# Mutating a minibinder against a Sphingomonas YD repeat-containing protein

An arginine stands where a strand gives way to a loop rich in proline and more arginine. This is the site on the target, a YD repeat-containing protein from Sphingomonas, that an 88-residue minibinder faces.

Target sequence: MKSRYLIGAAWLGLVGATATAQTTSTYAYDPLGRLVVTSANGGPSGATTTTIRYDPAGNRTSYKLTAGSTPTPTPTPPASGPTALNPTLNYNSGGSYSIGLSTLASSSSPARITAFSVSAGGGTASVAGDGQSVNYTAPVIPTPGMCEPAETQQFSAPYTVQNTTGGQSASGTATIRVRGPAGPRPRPGQQCP

Starting binder: EIITATVELQDEDGNVLASKEVEGKDDDELEAEFTDLSDIDDVDKVVIKRDKENVFLDVFVYLEDEDGNYDYIPNLSLANQKKKTFTL

This is the structural model for those sequences.
Amino acid sequence: MKSRYLIGAAWLGLVGATATAQTTSTYAYDPLGRLVVTSANGGPSGATTTTIRYDPAGNRTSYKLTAGSTPTPTPTPPASGPTALNPTLNYNSGGSYSIGLSTLASSSSPARITAFSVSAGGGTASVAGDGQSVNYTAPVIPTPGMCEPAETQQFSAPYTVQNTTGGQSASGTATIRVRGPAGPRPRPGQQCP
Amino acid sequence: EIITATVELQDEDGNVLASKEVEGKDDDELEAEFTDLSDIDDVDKVVIKRDKENVFLDVFVYLEDEDGNYDYIPNLSLANQKKKTFTL
């Protein structure tokens, strides 16, 4: 029957509106990059807003749906990645050290070290299993001859840090300076050769 | 910048046998000379303390006792700590 298509033409007017009706969604996040507000416009229920709250462990504690006028969500900045600090690190020859995550990067979110390496001859480094430190052993610099000053050698140590939630990462480079022993000295009042 | 450090000699029990202040610049080699020790063999530890960290500090320690026995302790070096204990 053509009358259901004439009702469909009124439906086509509504379908024309629904054919142009697209859901526009906006999202707001807290400083930890967690979704806290979702707003949708143009859906079959009109404007809706969903507000989400979390406990300190990151579990959702509330999920509120509000129908009606679309509020402008309060924008939360996108989750920030870590910032590499590119430190200069001073160590003694042959020493073993722990390089903490907070020395390598700052982050507003929990983070871990995912890579750390030292240029050739710069000793050994391994990232601890929890990603919170690097176990570094400095190379041995030989003792120089009588009256010779201590030698300092410099190495490049590229590294990567990643937030454990959200996966944002940064790469940086530590400058590692290793100080060898000074050569022996004569008694006070005697001269170097 | 001027770096000030305190050099302590300690016995096995941690008693302070002697103490001196030394001053120098970053990368300088500093000297601490201890004369008038009763017996250089009593010295078990050297403790170096400073206010500035993360600069190199190298100290040479010279020991002489009342009998004229003499010793030299090289390689007392700090890179990043404010305090370091060297057990001899």
């Amino acid at each position: 029957m053509k009358s259901r298509y004439l009702i469909g033409a009124a439906w086509l007017g509504l379908v024309g509106a629904t054919a142009t009706a697209q859901t526009t969604s906006t999202y707001a996040y807290d400083p930890l990059g967690r979704l806290v507000v979702t707003s949708a416009n143009g859906g079959p229920s009109g404007a809706t807003t969903t507000t989400i709250r979390y406990d300190p462990a990151g579990n959702r504690t509330s999920y509120k749906l509000t129908a009606g006028s679309t509020p402008t969500p309060t924008p939360t900045p996108p989750a920030s990645g870590p910032t590499a600090l590119n430190p200069t690190l001073n160590y003694n020859s042959g020493g073993s050290y722990s390089i903490g995550l907070s020395t390598l990067a700052s982050s507003s979110s929990p983070a871990r070290i995912t890579a750390f390496s030292v240029s050739a001859g710069g000793g050994t480094a391994s990232v601890a299993g929890d990603g919170q430190s690097v176990n570094y052993t400095a190379p041995v610099i030989p003792t120089p001859g009588m009256c010779e000053p201590a030698e300092t050698q410099q190495f490049s140590a590229p590294y990567t840090v990643q937030n454990t939630t959200g996966g944002q990462s940064a790469s940086g480079t530590a400058t590692i300076r290793v100080r060898g022993p000074a050569g022996p000295r004569p008694r006070p009042g005697q001269q170097c050769p | 910048e001027i770096i000030t450090a305190t050099v302590e000699l300690q016995d096995e029990d941690g008693n302070v046998l002697a103490s001196k202040e030394v001053e120098g610049k970053d990368d300088d080699e500093l000297e601490a000379e201890f004369t008038d020790l009763s017996d250089i063999d009593d010295v078990d530890k050297v403790v170096i303390k400073r206010d500035k960290e993360n600069v190199f500090l190298d100290v040479f320690v010279y020991l002489e006792d009342e009998d004229g026995n003499y010793d030299y302790i090289p390689n007392l070096s700090l890179a990043n700590q404010k305090k370091k204990t060297f057990t001899l």

All structures here, and all verdicts on whether a mutation helps or harms binding, come from computation rather than measurement.

That arginine, target R179, initially forms salt bridges with binder D27 and D58, while binder aromatics line the target loop from A182 to P188. Each round mutates the template, meaning the best binder so far.

## Y62E, E64N and L78N

What do the strand mutations Y62E, E64N and L78N do? Together they rank worse than the template. Position 62 stops packing against target P188, position 64 no longer grazes target R187, and binder Y72 loses its hydrogen bond to the target R185 backbone. A new hydrogen bond from N78 to target N92 apparently cannot compensate.

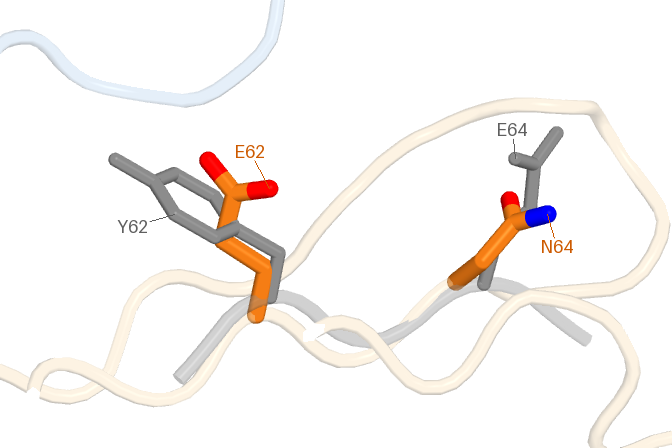
Y62E and E64N, with the old binder overlaid on the new pose, show old side chains in gray and new in orange, while target residues, blue elsewhere, are too distant to appear. Only one of the repeated predictions is pictured each time, with dashes for its possible hydrogen bonds; some don't hold up in repeat predictions, and the text doesn't count them.

## N54I

How does the loop mutation N54I fare? Predicted affinity decreases. N54 hydrogen-bonds through its backbone to target N90, and the mutant cannot be placed reliably. Branched isoleucine may disfavor a loop shape that asparagine allows.

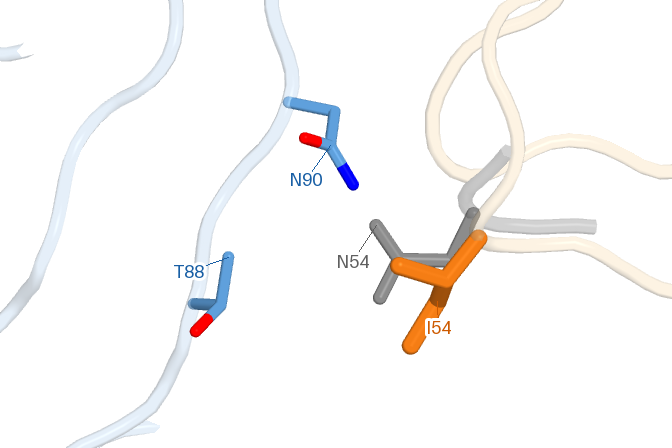
N54I beside target T88 and N90.

## D27Y

What follows from D27Y, in another loop? The predicted loss is large. Tyrosine lacks the charge behind the salt bridge to target R179, a likely reason that no dependable pose emerges.

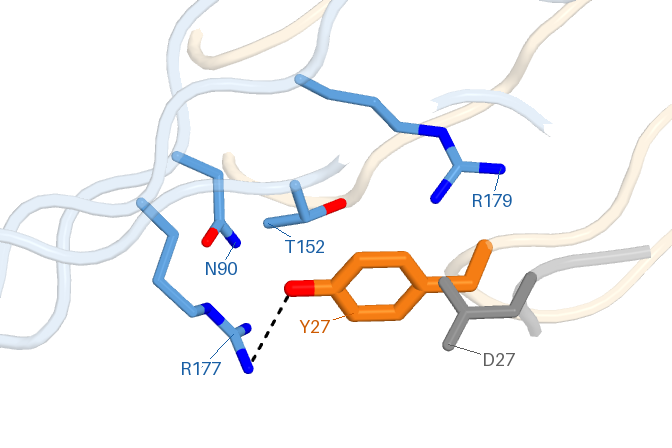
D27Y with target N90, T152, R177 and R179.

## E33L, F60L and E64D

How do E33L, F60L and E64D, all on strands, compare with the template? They are computed to be unfavorable. In the template, E33 rests on target P188, F60 lies against target A182 and R185, and E64 brushes target R187. The mutant's placement is uncertain, and no single mutation can be blamed.

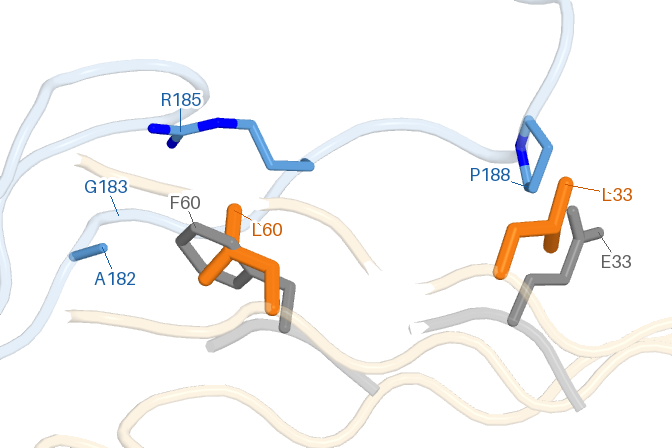
F60L and E33L near target A182, R185 and P188.

## N54Y

What does N54Y bring? It ranks worse, and without a trustworthy pose the fate of the backbone bond to target N90 is unknown. Both replacements at 54 are larger and more hydrophobic than asparagine, suggesting that this loop prefers a small polar residue.

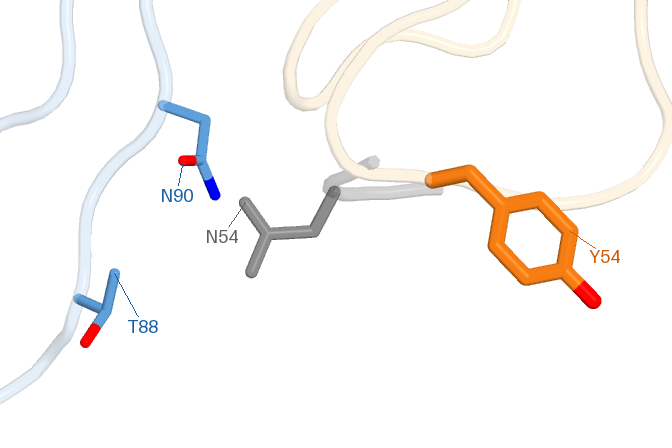
N54Y beside target T88 and N90.

## F56I, D58A and Y72L

What happens with F56I, D58A and Y72L? Predicted affinity falls. The mutations remove a loop ring lying on target N90, R177 and R179, a strand acid paired with target R179, and a strand ring against target P184 and R185. Any of these could matter, and the new arrangement is unresolved.

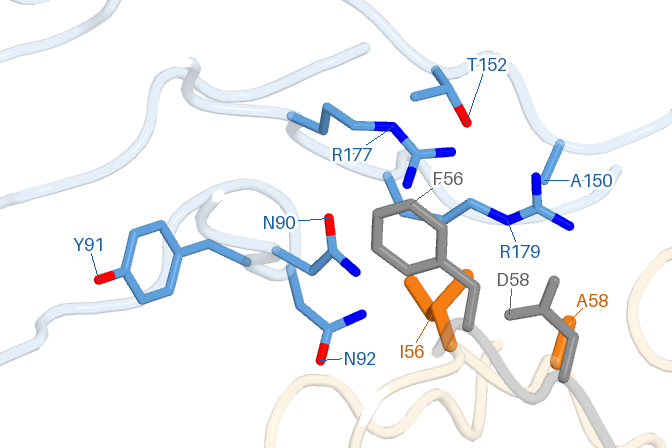
F56I and D58A overlaid on the earlier pose, near target N90, R177 and R179.

## F60V

What is the effect of F60V alone? It is a predicted loss, with no convincing pose. Valine suits a strand but is probably too short to cover target A182 and R185 as phenylalanine does.

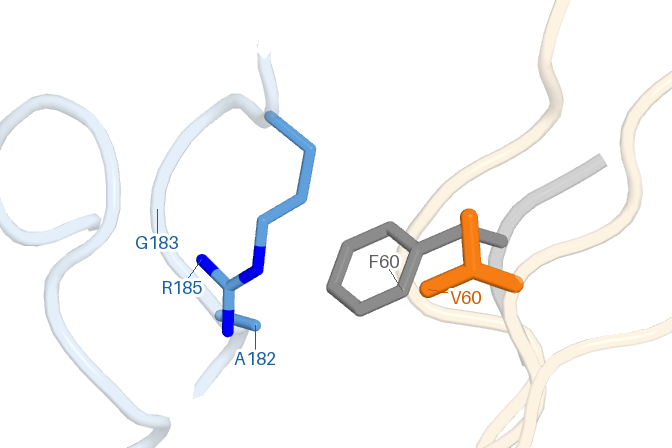
F60V with target A182, G183 and R185.

## Y62D, Y72E and A79S

Where do Y62D, Y72E and A79S leave the design? It ranks worse. Acids replace two tyrosines that lie along the target's proline-rich loop, and serine replaces a loop alanine nestled against target N90 and Y91. The new contacts are uncertain, but negative charge seems a poor substitute for packing, even near arginines.

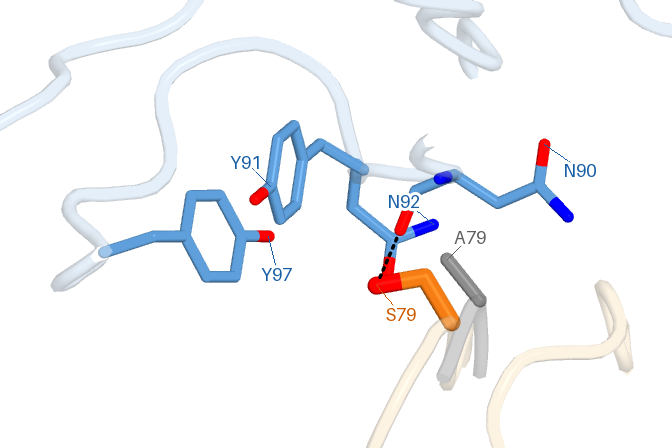
A79S among target N90, Y91, N92 and Y97.

## D27E, E33Q and D58E

What comes of D27E, E33Q and D58E? Predicted affinity increases, and this becomes the template. E27 keeps the salt bridge to target R179, adds packing and a backbone hydrogen bond there, and also forms a salt bridge with target R177 and a hydrogen bond with T152. E58 trades the R179 salt bridge for a hydrogen bond to the target A182 backbone, while Q33 leaves target P188. Glutamate's extra reach may explain the gain, though no mutation is tested alone.

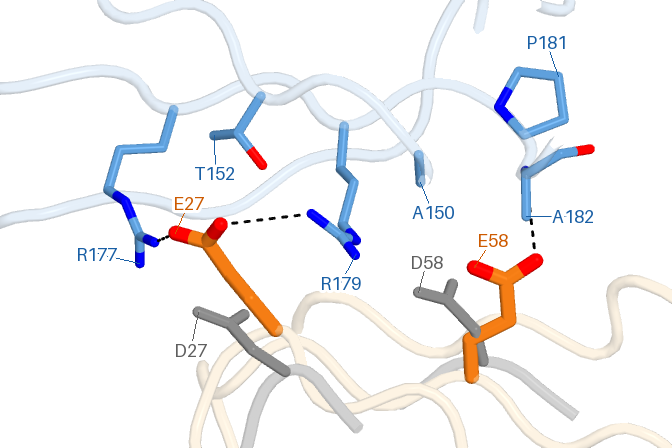
D27E and D58E with target T152, R177, R179 and A182.

## F56L, F60L and N80E

How does this template respond to F56L, F60L and N80E? The combination is computed to be unfavorable. L56 picks up target T152 but loses Y91 and V178, and L60 leaves target A182 and only skims R185. In a binder loop, E80 adds packing against target Y97. The reduced coverage at 56 and 60 plausibly outweighs that addition.

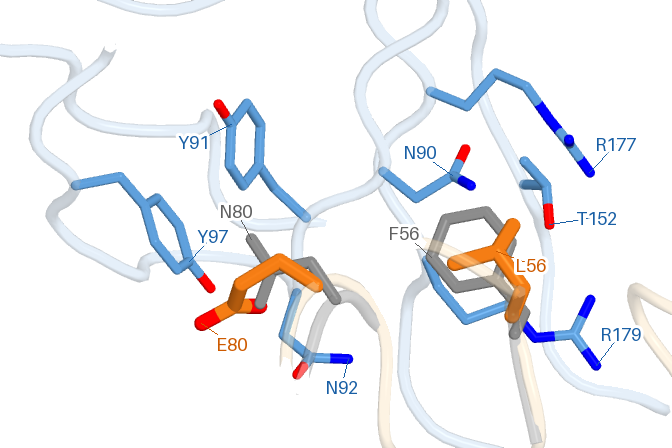
F56L and N80E near target N90, Y91, Y97 and R179.

## F60E, Y72W and N80W

What about F60E, Y72W and N80W? Predicted affinity decreases. E60 forms a salt bridge with target R185 but gives up A182, W72 retains target P188 but loses R185, and W80 reaches target Y97 but drops the hydrogen bond to the N90 backbone. A new charge pair evidently does not guarantee a better design.

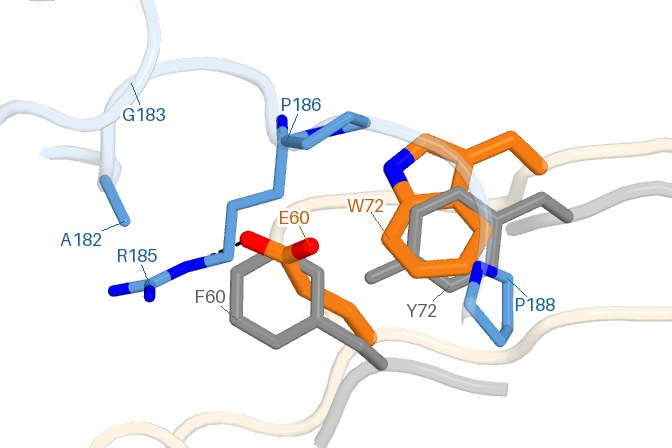
Y72W and F60E alongside target A182, R185 and P188.

## F56S, E58I and S77L

How do F56S, E58I and S77L rank? They come out far worse, with no reliable pose. Serine cannot fill the space of F56 against the target strands. The aliphatic side chains at 58 and 77 cannot make the earlier hydrogen bonds to target A182 and N92, respectively. All three may contribute.

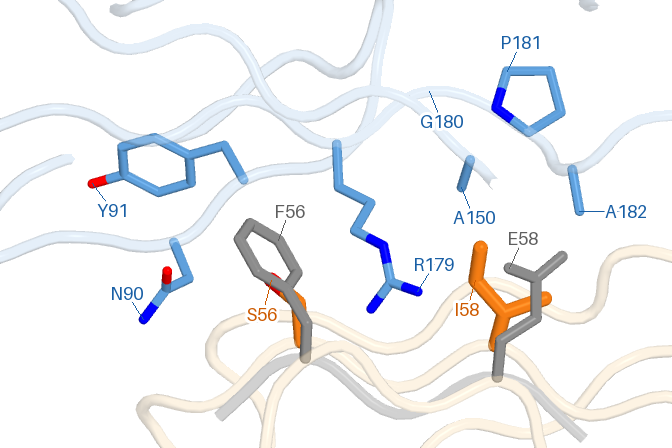
F56S and E58I with target N90, R179, P181 and A182.

## E29P

What does the loop mutation E29P do? It yields a predicted gain and joins the template. E29 forms salt bridges with target R179 and R185 and a hydrogen bond to the A150 backbone, whereas P29 sits against target A182 and R185.

Nearby, binder D26 gains a backbone hydrogen bond to target R179, Q33 meets target P188, and E58 meets target P181. Binder D26 and E27 lose their salt bridges to target R177, and E27 its bond to target T152. Proline may stiffen the loop into a shape whose fit outweighs these exposed polar contacts.

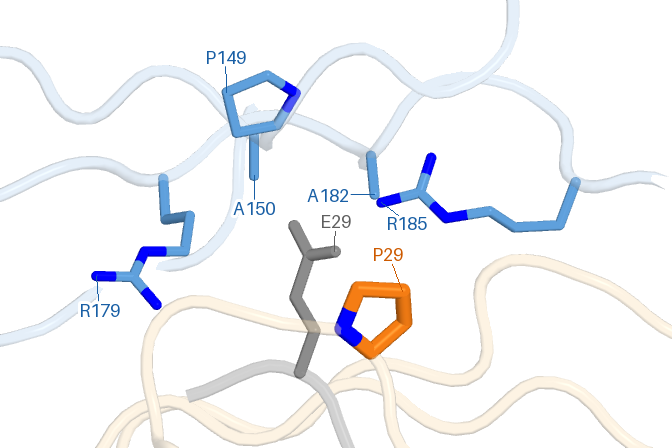
E29P among target A150, R179, A182 and R185.

## F56W

What results from F56W? Predicted affinity drops sharply. Tryptophan keeps target N90, R177 and R179, adds Y91, T152 and V178, and hydrogen-bonds to the Y91 backbone. Further hydrogen bonds appear elsewhere, although binder A79 stops packing against target N90. These contacts do not explain so large a loss.

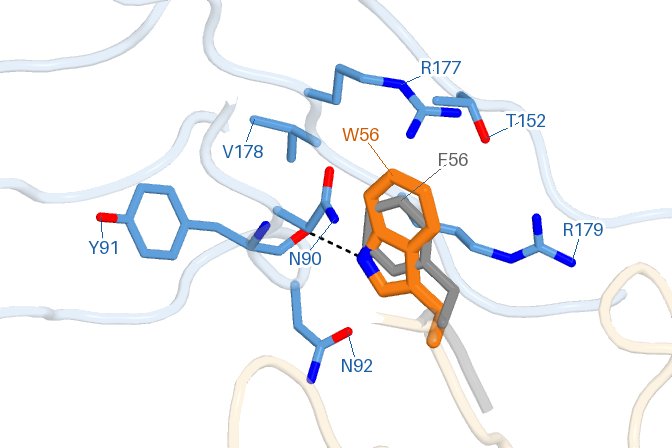
F56W surrounded by target N90, Y91, T152, R177 and R179.

## E58D, F60S and L63V

How do E58D, F60S and L63V, on one strand, perform? They are computed to be strongly unfavorable. D58 regains the salt bridge to target R179 but leaves P181 and A182. S60 holds no lasting contact, binder P29 also loses target A182, and position 63 stays off the interface. Uncovering the target loop is a likely cause.

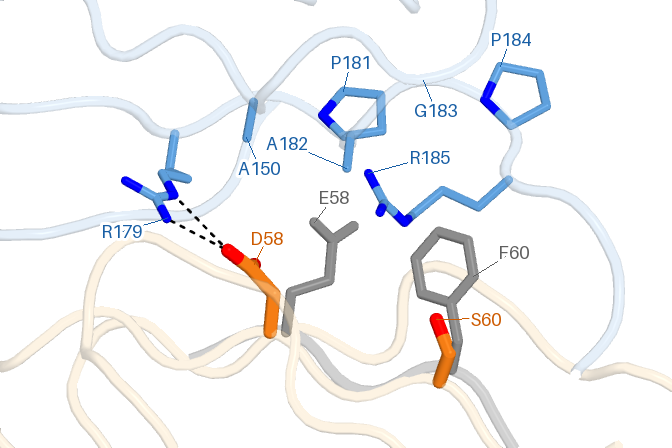
E58D and F60S near target R179, P181, A182 and R185.

## What this target wants from a binder

The best design carries D27E, E29P, E33Q and D58E. It ranks far better than the start, and its interface is predicted with confidence.

Final binder: EIITATVELQDEDGNVLASKEVEGKDEDPLEAQFTDLSDIDDVDKVVIKRDKENVFLEVFVYLEDEDGNYDYIPNLSLANQKKKTFTL

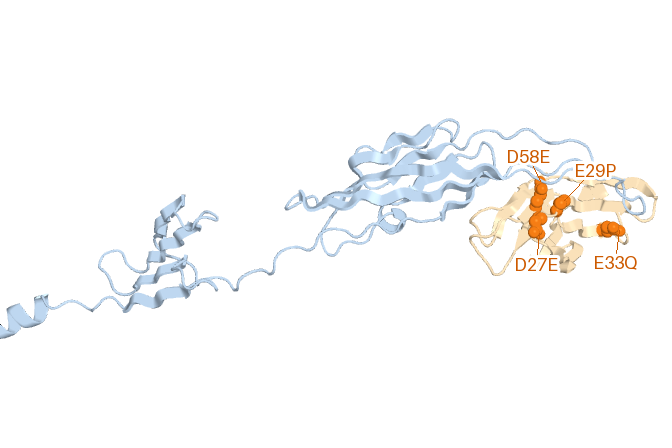
The final complex, with the target pale blue, the binder pale orange and side chains changed from the start as orange spheres.

Along the target loop, the predictions favor rings: binder P29 and F60 against target A182 and R185, and Y62 against target P188. Every variant replacing F60 ranks worse, though only valine is tested alone. Glutamate at 58, which reaches target P181 and A182, and at 27 belongs to a favorable combination, although E27 is not among the final steady contacts.

On the target strands, the predictions favor phenylalanine at 56, lying across target N90, R177 and R179. Hydrogen bonds involving backbone atoms surround it, linking binder D26 to target R179, binder N54 and N80 to target N90, and binder A79 to target N92.

The predictions argue against tyrosine at 27, bulky hydrophobic residues at 54, tryptophan at 56, and exchanging interface aromatics for acids. Despite its arginines, this site appears to reward fit more than additional salt bridges.